User: The target is a STAS/SEC14 domain-containing protein from an unclassified Hymenobacter.

Target sequence: MTTNVLYAASFISITYDAKKGWLYAQWKGELNQERVETGCRQLTEILQAEGCTKILNDNTLITAPWPEGLMWGRQVWLPEIAAAGLRYIAWVYSPHIYSRLIFDLVQPHEANMPVVAAFDDVATAYEWLTRQ

Starting binder: SAWDATVEFGLFVREKAEEFAEAQRGRPGGERAIRRVARQLSRVIKAFKRRLAAAERTGELTLQEVVEQAQREFEEILRRA

The predicted pose of the binder on its target:
Amino acid sequence: MTTNVLYAASFISITYDAKKGWLYAQWKGELNQERVETGCRQLTEILQAEGCTKILNDNTLITAPWPEGLMWGRQVWLPEIAAAGLRYIAWVYSPHIYSRLIFDLVQPHEANMPVVAAFDDVATAYEWLTRQ
Amino acid sequence: SAWDATVEFGLFVREKAEEFAEAQRGRPGGERAIRRVARQLSRVIKAFKRRLAAAERTGELTLQEVVEQAQREFEEILRRA
Repeated sequence: MTTNVLYAASFISITYDAKKGWLYAQWKGELNQERVETGCRQLTEILQAEGCTKILNDNTLITAPWPEGLMWGRQVWLPEIAAAGLRYIAWVYSPHIYSRLIFDLVQPHEANMPVVAAFDDVATAYEWLTRQ
Repeated sequence: SAWDATVEFGLFVREKAEEFAEAQRGRPGGERAIRRVARQLSRVIKAFKRRLAAAERTGELTLQEVVEQAQREFEEILRRA
């Protein structure tokens, strides 16, 4: 497997997919404000350094989400990383009942937003992101 | 602000939905009940967003009244489940 792990912590791994030229972010375990802010900062910095325009954002391994992080990510981080060059992000939900509810609750920003699509599984998200 | 109202309702959603899911865990039919309820709760989310926008336009309801209405509807769905 020709994948490059660019950042690894207990709560996130960020891998460069050399075949697709995008970042794969796999969140895992328990999240809190510090972990979400750190992971998002790493994603933005790595995206800029690699020049990627696509992220596959995998939340399937989260065991304790931090819902303010979803709200903050949609309102603050997504516009910021779009300005850094992100054009498409595939968002795979965590398995919790409230993941879709909170994701749908947050109003999307009109300006400076990447194209965001949400999915129940990684395979579907992967196929969608390939076509962008 | 409308964002503050959204955050307030979002925290409520996480708390109540998590409590419901935990109560269903491991019970016969619990996962099916969670999926059924999630669809009903999605309608409350949509209504909240619509009412929040209307409250900002018209002022007929305060933003806090919109949050409280959504919380009552959300809890009623969970109570009936």

All structures and binding effects here are computed, not measured.

In the binder's first helix, L11 touches target E68 and V13 touches target L101. Is predicted binding up, down or flat after L11V and V13T?

Advisor: Down. T13 still meets target L101, but V11 has no steady contact. Shorter reach at 11 or added polarity at 13 could be responsible.

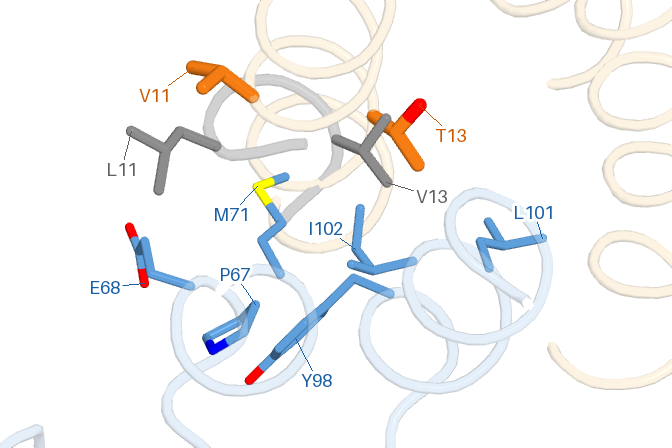
L11V and V13T near target E68 and L101, with old side chains gray, new ones orange and target residues blue. In every panel, a dashed line is a polar contact in that particular model; the text counts only contacts that most of the models share.

User: G10 grazes target M71, I102 and L105, V13 meets L101, and A17 grazes I97 and Y98. Is predicted binding better after G10Y, V13W and A17L?

Advisor: No, much worse. Y10 and L17 gain contacts, but W13 loses target L101, and binder F9 and A38 lose their partners. The combined bulk may push the surfaces apart.

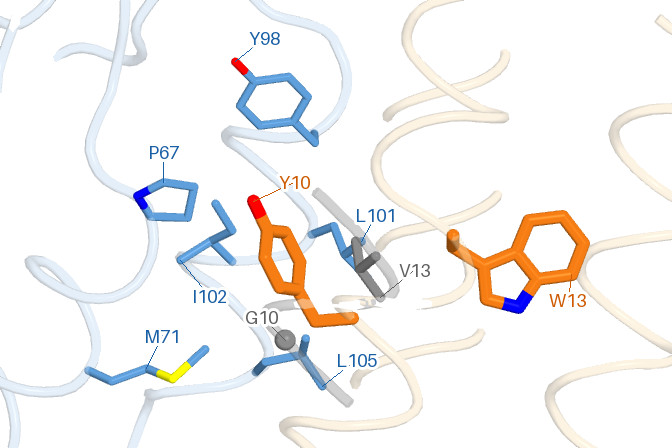
G10Y and V13W near target M71, L101 and I102.

User: R14 lies against target P67, Y98 and I102, A17 grazes I97 and Y98, and K49 hydrogen-bonds to the D104 backbone while touching L105 and Q107. Where does the R14K, A17V, K49I variant land relative to the working design?

Advisor: Far below it, with no reliable predicted pose. Isoleucine's side chain cannot hydrogen-bond, but any of the three mutations could contribute.

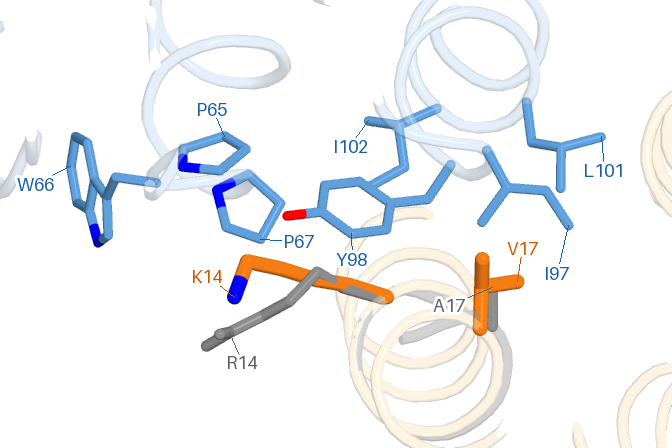
R14K and A17V, overlaid on the earlier pose, near target P67, I97 and Y98.

User: G10 skims target M71, I102 and L105, and L11 touches E68. Do G10F and L11R improve predicted binding?

Advisor: No, they make it much worse, and the pose is uncertain. Both variants with a ring at 10 fare badly, suggesting little room there, though neither isolates it.

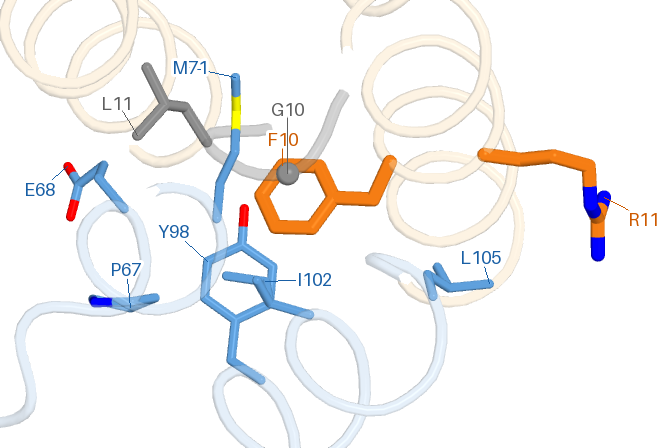
G10F and L11R near target E68, M71 and I102.

User: K49, in the second helix, hydrogen-bonds to the target's D104 backbone. Is K49L alone bad news?

Advisor: Yes, predicted binding falls sharply, with no dependable pose. Lysine's amine probably anchors the binder to a backbone oxygen, which leucine cannot do.

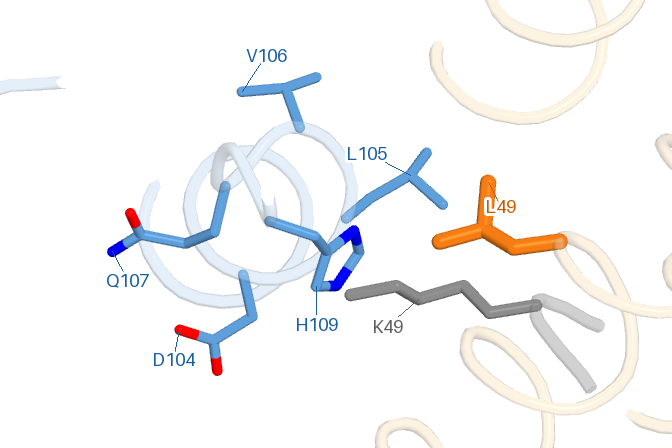
K49L near target D104, L105 and Q107.

User: A38 rests on target I97, and F48 on L105. Should A38D with F48Q be avoided?

Advisor: Yes, predicted binding drops steeply. D38 forms a salt bridge with target R100, but Q48 hardly reaches L105. The charge pair apparently cannot replace the lost nonpolar packing.

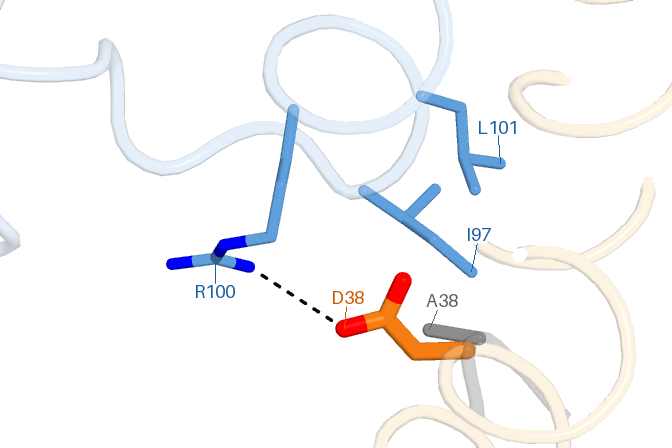
A38D near target I97 and R100.

User: V7 touches target M71, and E18 touches Y98. After V7I and E18A, is predicted binding up, down or flat?

Advisor: Flat, so the working design stays. Both contacts persist, and binder W3 and K49 gain hydrogen bonds while R14 loses target Y98. Glutamate at 18 seems dispensable in this setting.

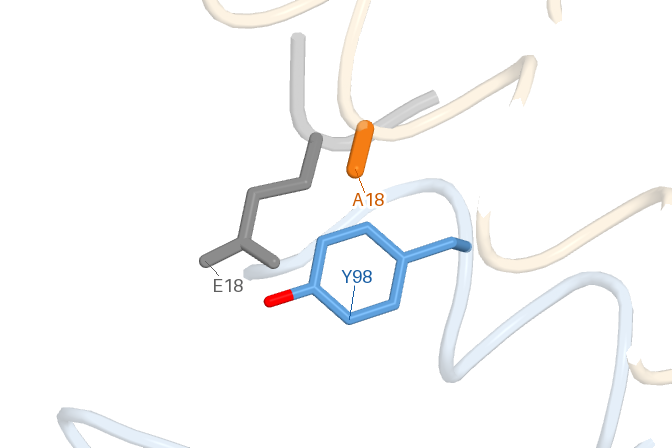
E18A beside target Y98.

User: E18 meets target Y98, and K49 bonds to the D104 backbone. Is binding better after E18R and K49F?

Advisor: No, it is predicted to be far worse, with no trustworthy pose. Another nonpolar residue at 49 could explain this, though R18 may contribute.

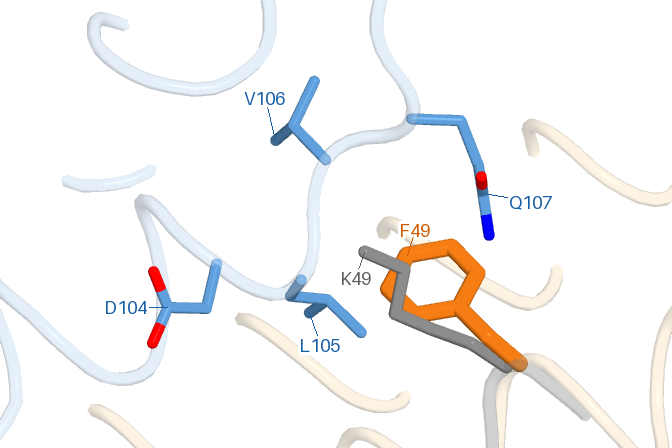
K49F, overlaid on the earlier pose, near target D104 and L105.

User: F9 packs against target L105, and L41 against L101. Where does the F9W, L41M variant land?

Advisor: Far below the working design, without a credible predicted pose. Both remain hydrophobic, so shape may be the problem, but their effects cannot be separated.

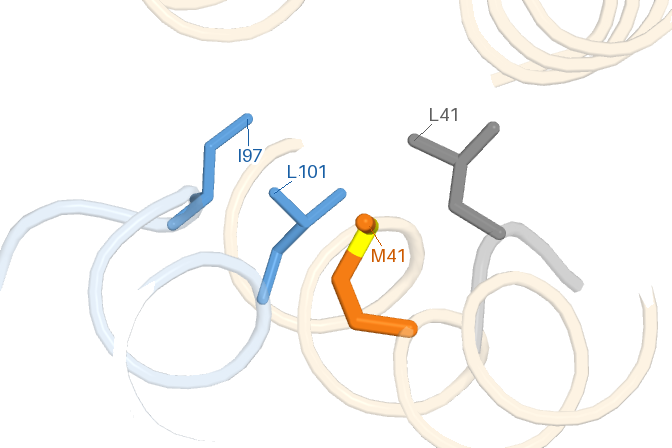
L41M near target I97 and L101.

User: I45 sits against target L101, D104 and L105. Does I45V improve predicted binding?

Advisor: No, it is roughly neutral and is not kept. Valine retains all three contacts, so isoleucine's extra carbon appears unnecessary.

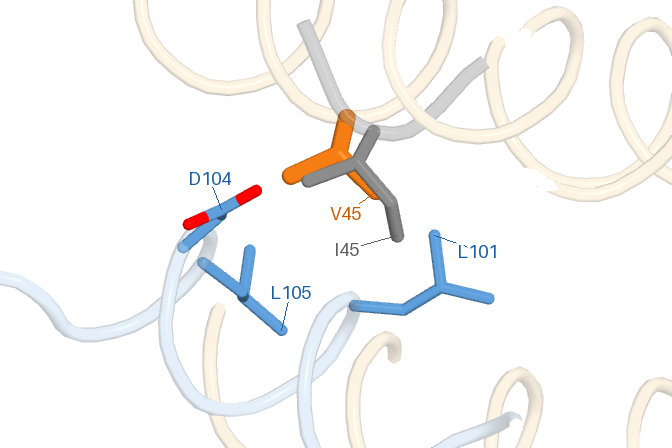
I45V near target L101, D104 and L105.

User: Is I45L, at that same spot, bad news?

Advisor: Yes, predicted binding falls greatly and the pose becomes uncertain. Leucine branches farther from the backbone than isoleucine or valine, perhaps crowding a tight site.

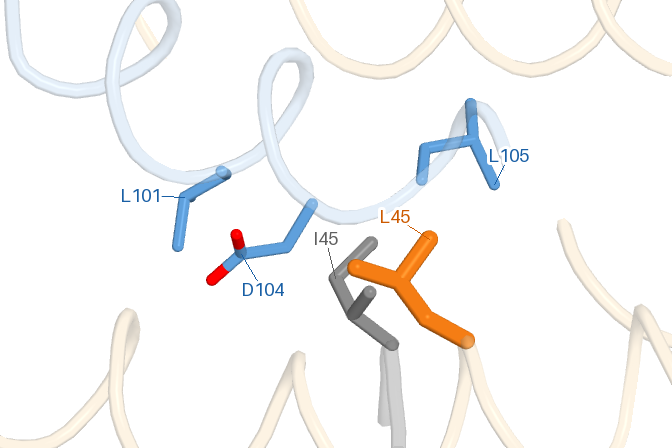
I45L near target L101, D104 and L105.

User: W3 covers target M71, Q75 and V106, and E18 touches Y98. Should W3S with E18F be avoided?

Advisor: Yes, predicted binding drops. F18 keeps target Y98 and S3 hydrogen-bonds to Q75, but binder L11, R14 and I45 each lose a contact. Losing tryptophan's broad nonpolar face is a plausible cause.

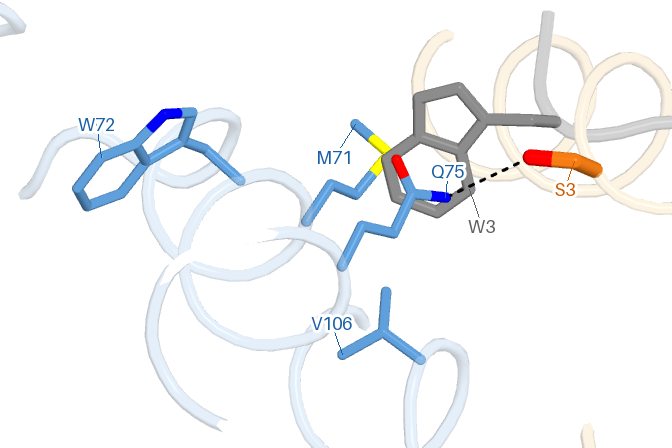
W3S near target M71, Q75 and V106.

User: A38 touches target I97, S42 grazes L101, and F48 meets L105. Is predicted binding up, down or flat after A38S, S42L and F48M?

Advisor: Down, by a lot. L42 reaches target D104, but binder I45 loses it, and S38 and M48 make only glancing contacts. The second helix probably sits less snugly.

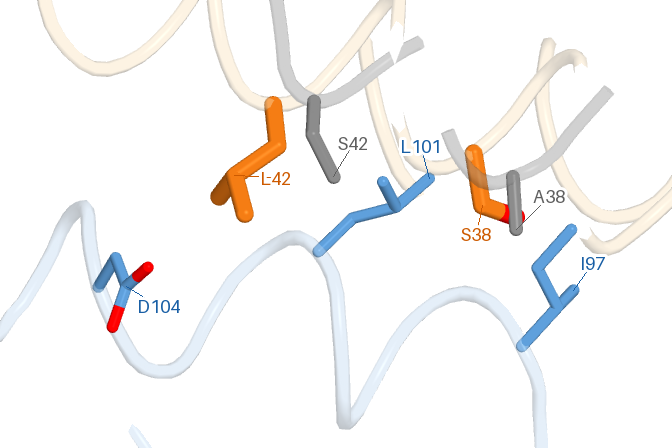
A38S and S42L near target I97, L101 and D104.

User: Back to I45, against target L101, D104 and L105. Is predicted binding better after I45P?

Advisor: Better, yes, and this becomes the working design. P45 keeps those partners, while binder V13 gains target I102 and V7 loses its hold on M71. Proline usually disrupts helices, but its compact ring or a small bend may improve the fit here.

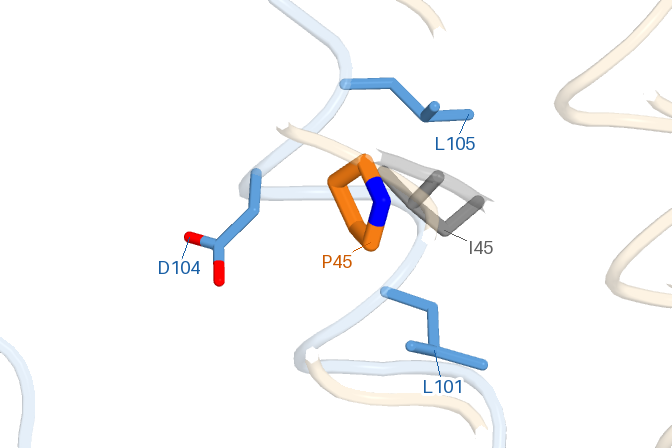
I45P near target L101, D104 and L105.

User: R14 touches target P67, Y98 and I102, A38 touches I97, and L41 touches L101. Where does the R14A, A38Q, L41F variant land?

Advisor: Above the working design in predicted binding, so all three carry forward. A14 keeps target P67 and Y98, Q38 spans I97 and L101, and F41 covers L101, which binder P45 leaves. Binder E18 gains target H96 and a hydrogen bond to the I97 backbone. Trimming arginine may allow a closer approach, but the credit cannot be divided.

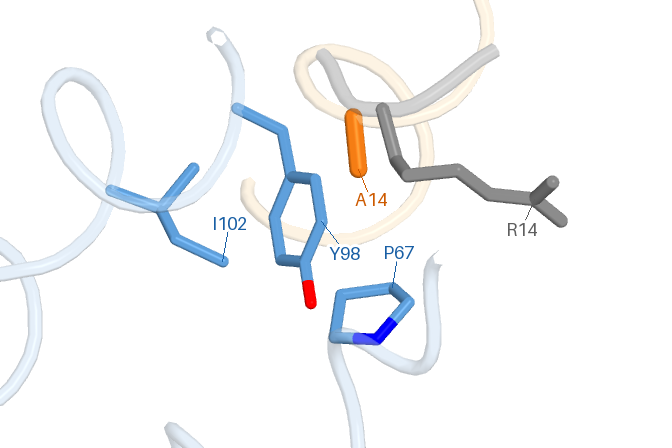
R14A near target P67, Y98 and I102.

User: T6 touches target L105, while R43 has no steady contact. Do T6I and R43P improve predicted binding?

Advisor: Yes, and both join the working design. I6 still meets target L105, plausibly a better match for that nonpolar side chain. P43 has no steady contact either, so contacts cannot explain any part it plays.

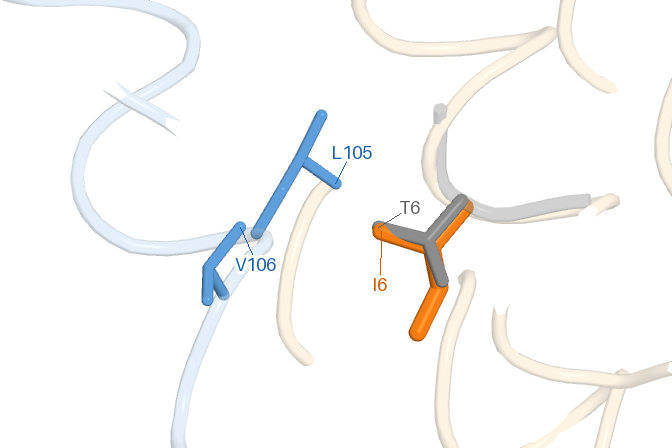
T6I near target L105 and V106.

User: F41 lies on target L101. Is F41Y bad news?

Advisor: Yes, predicted binding weakens. Y41 adds a hydrogen bond to the target's L101 backbone, but binder Q38 loses that residue. Accommodating the hydroxyl may cost more than the bond returns.

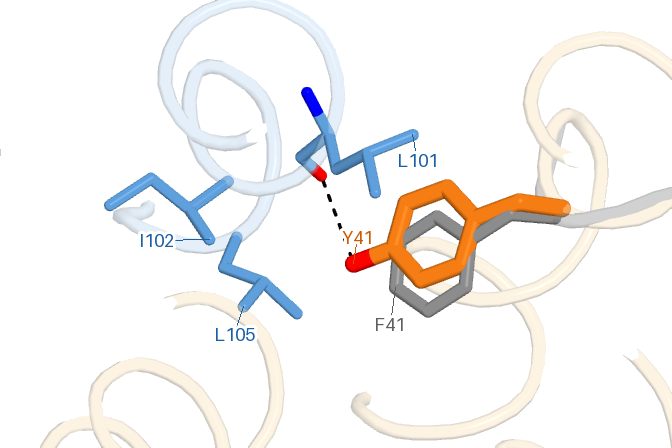
F41Y near target L101, I102 and L105.

User: V7 grazes target M71. E18 now touches target P65, H96 and Y98 and hydrogen-bonds to the I97 and Y98 backbone. Should V7Y with E18D be avoided?

Advisor: Yes, predicted binding drops. D18 keeps only target P65, probably being too short for those bonds. Y7 meets target M71 as binder W3 loses it, so either mutation could matter.

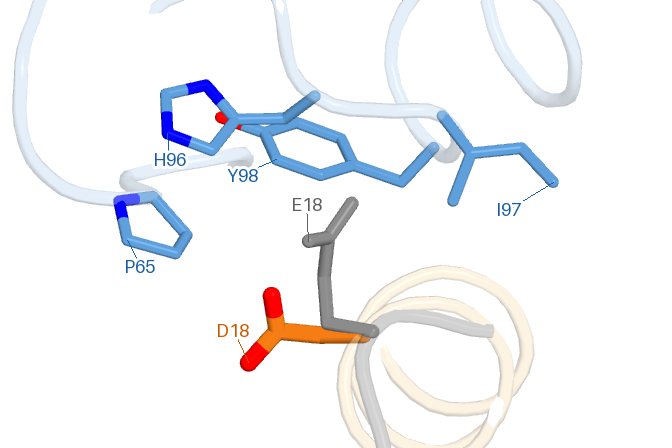
E18D near target P65, H96, I97 and Y98.

User: I6 packs against target L105. Is predicted binding up, down or flat after I6N?

Advisor: Down. N6 only brushes target M71 and L105, suggesting that a polar amide suits this greasy patch poorly.

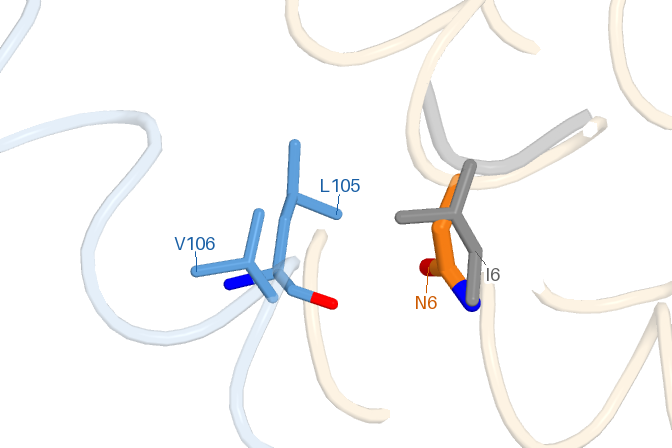
I6N near target L105 and V106.

User: Which design is best overall?

Advisor: The one carrying T6I, R14A, A38Q, L41F, R43P and I45P. It is predicted to bind far better than the start, with a confidently modelled interface.

Final binder: SAWDAIVEFGLFVAEKAEEFAEAQRGRPGGERAIRRVQRQFSPVPKAFKRRLAAAERTGELTLQEVVEQAQREFEEILRRA

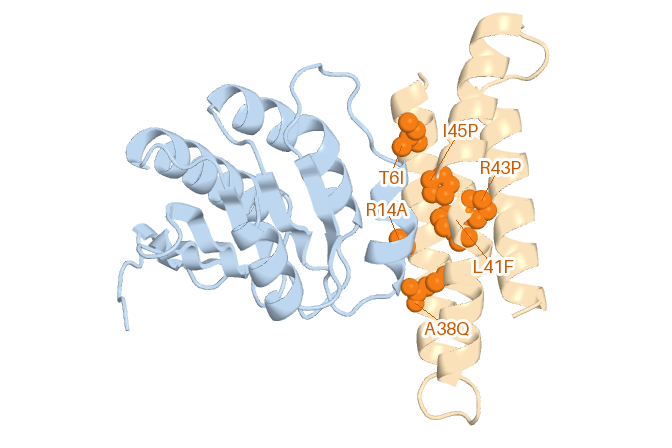
The final complex, with the target pale blue, the binder pale orange and side chains that differ from the start as orange spheres.

User: What does this target want from a binder?

Advisor: The predictions favor nonpolar cover for the target helix bearing I97, Y98, L101, I102 and L105. Binder I6 and F9 meet target L105, binder V13, F41 and F74 gather around L101, and binder I34 and Q38 rest on I97. Binder W3 and L11 extend that cover to target M71. Position 45 favors a compact residue, with proline best of those tried, and alanine fits at 14 alongside Q38 and F41.

Polar anchors flank this patch. Binder K49 bonds to the target's D104 backbone, and binder E18, in the final design, reaches the I97 and Y98 backbone.

Single mutations argue against leucine at 45 or 49, tyrosine at 41 and asparagine at 6. Combined ones caution, less firmly, against rings at 10, shrinking 3 or 11, and replacing F48. A new hydrogen bond or salt bridge does not ensure better predicted binding when packing is lost with it.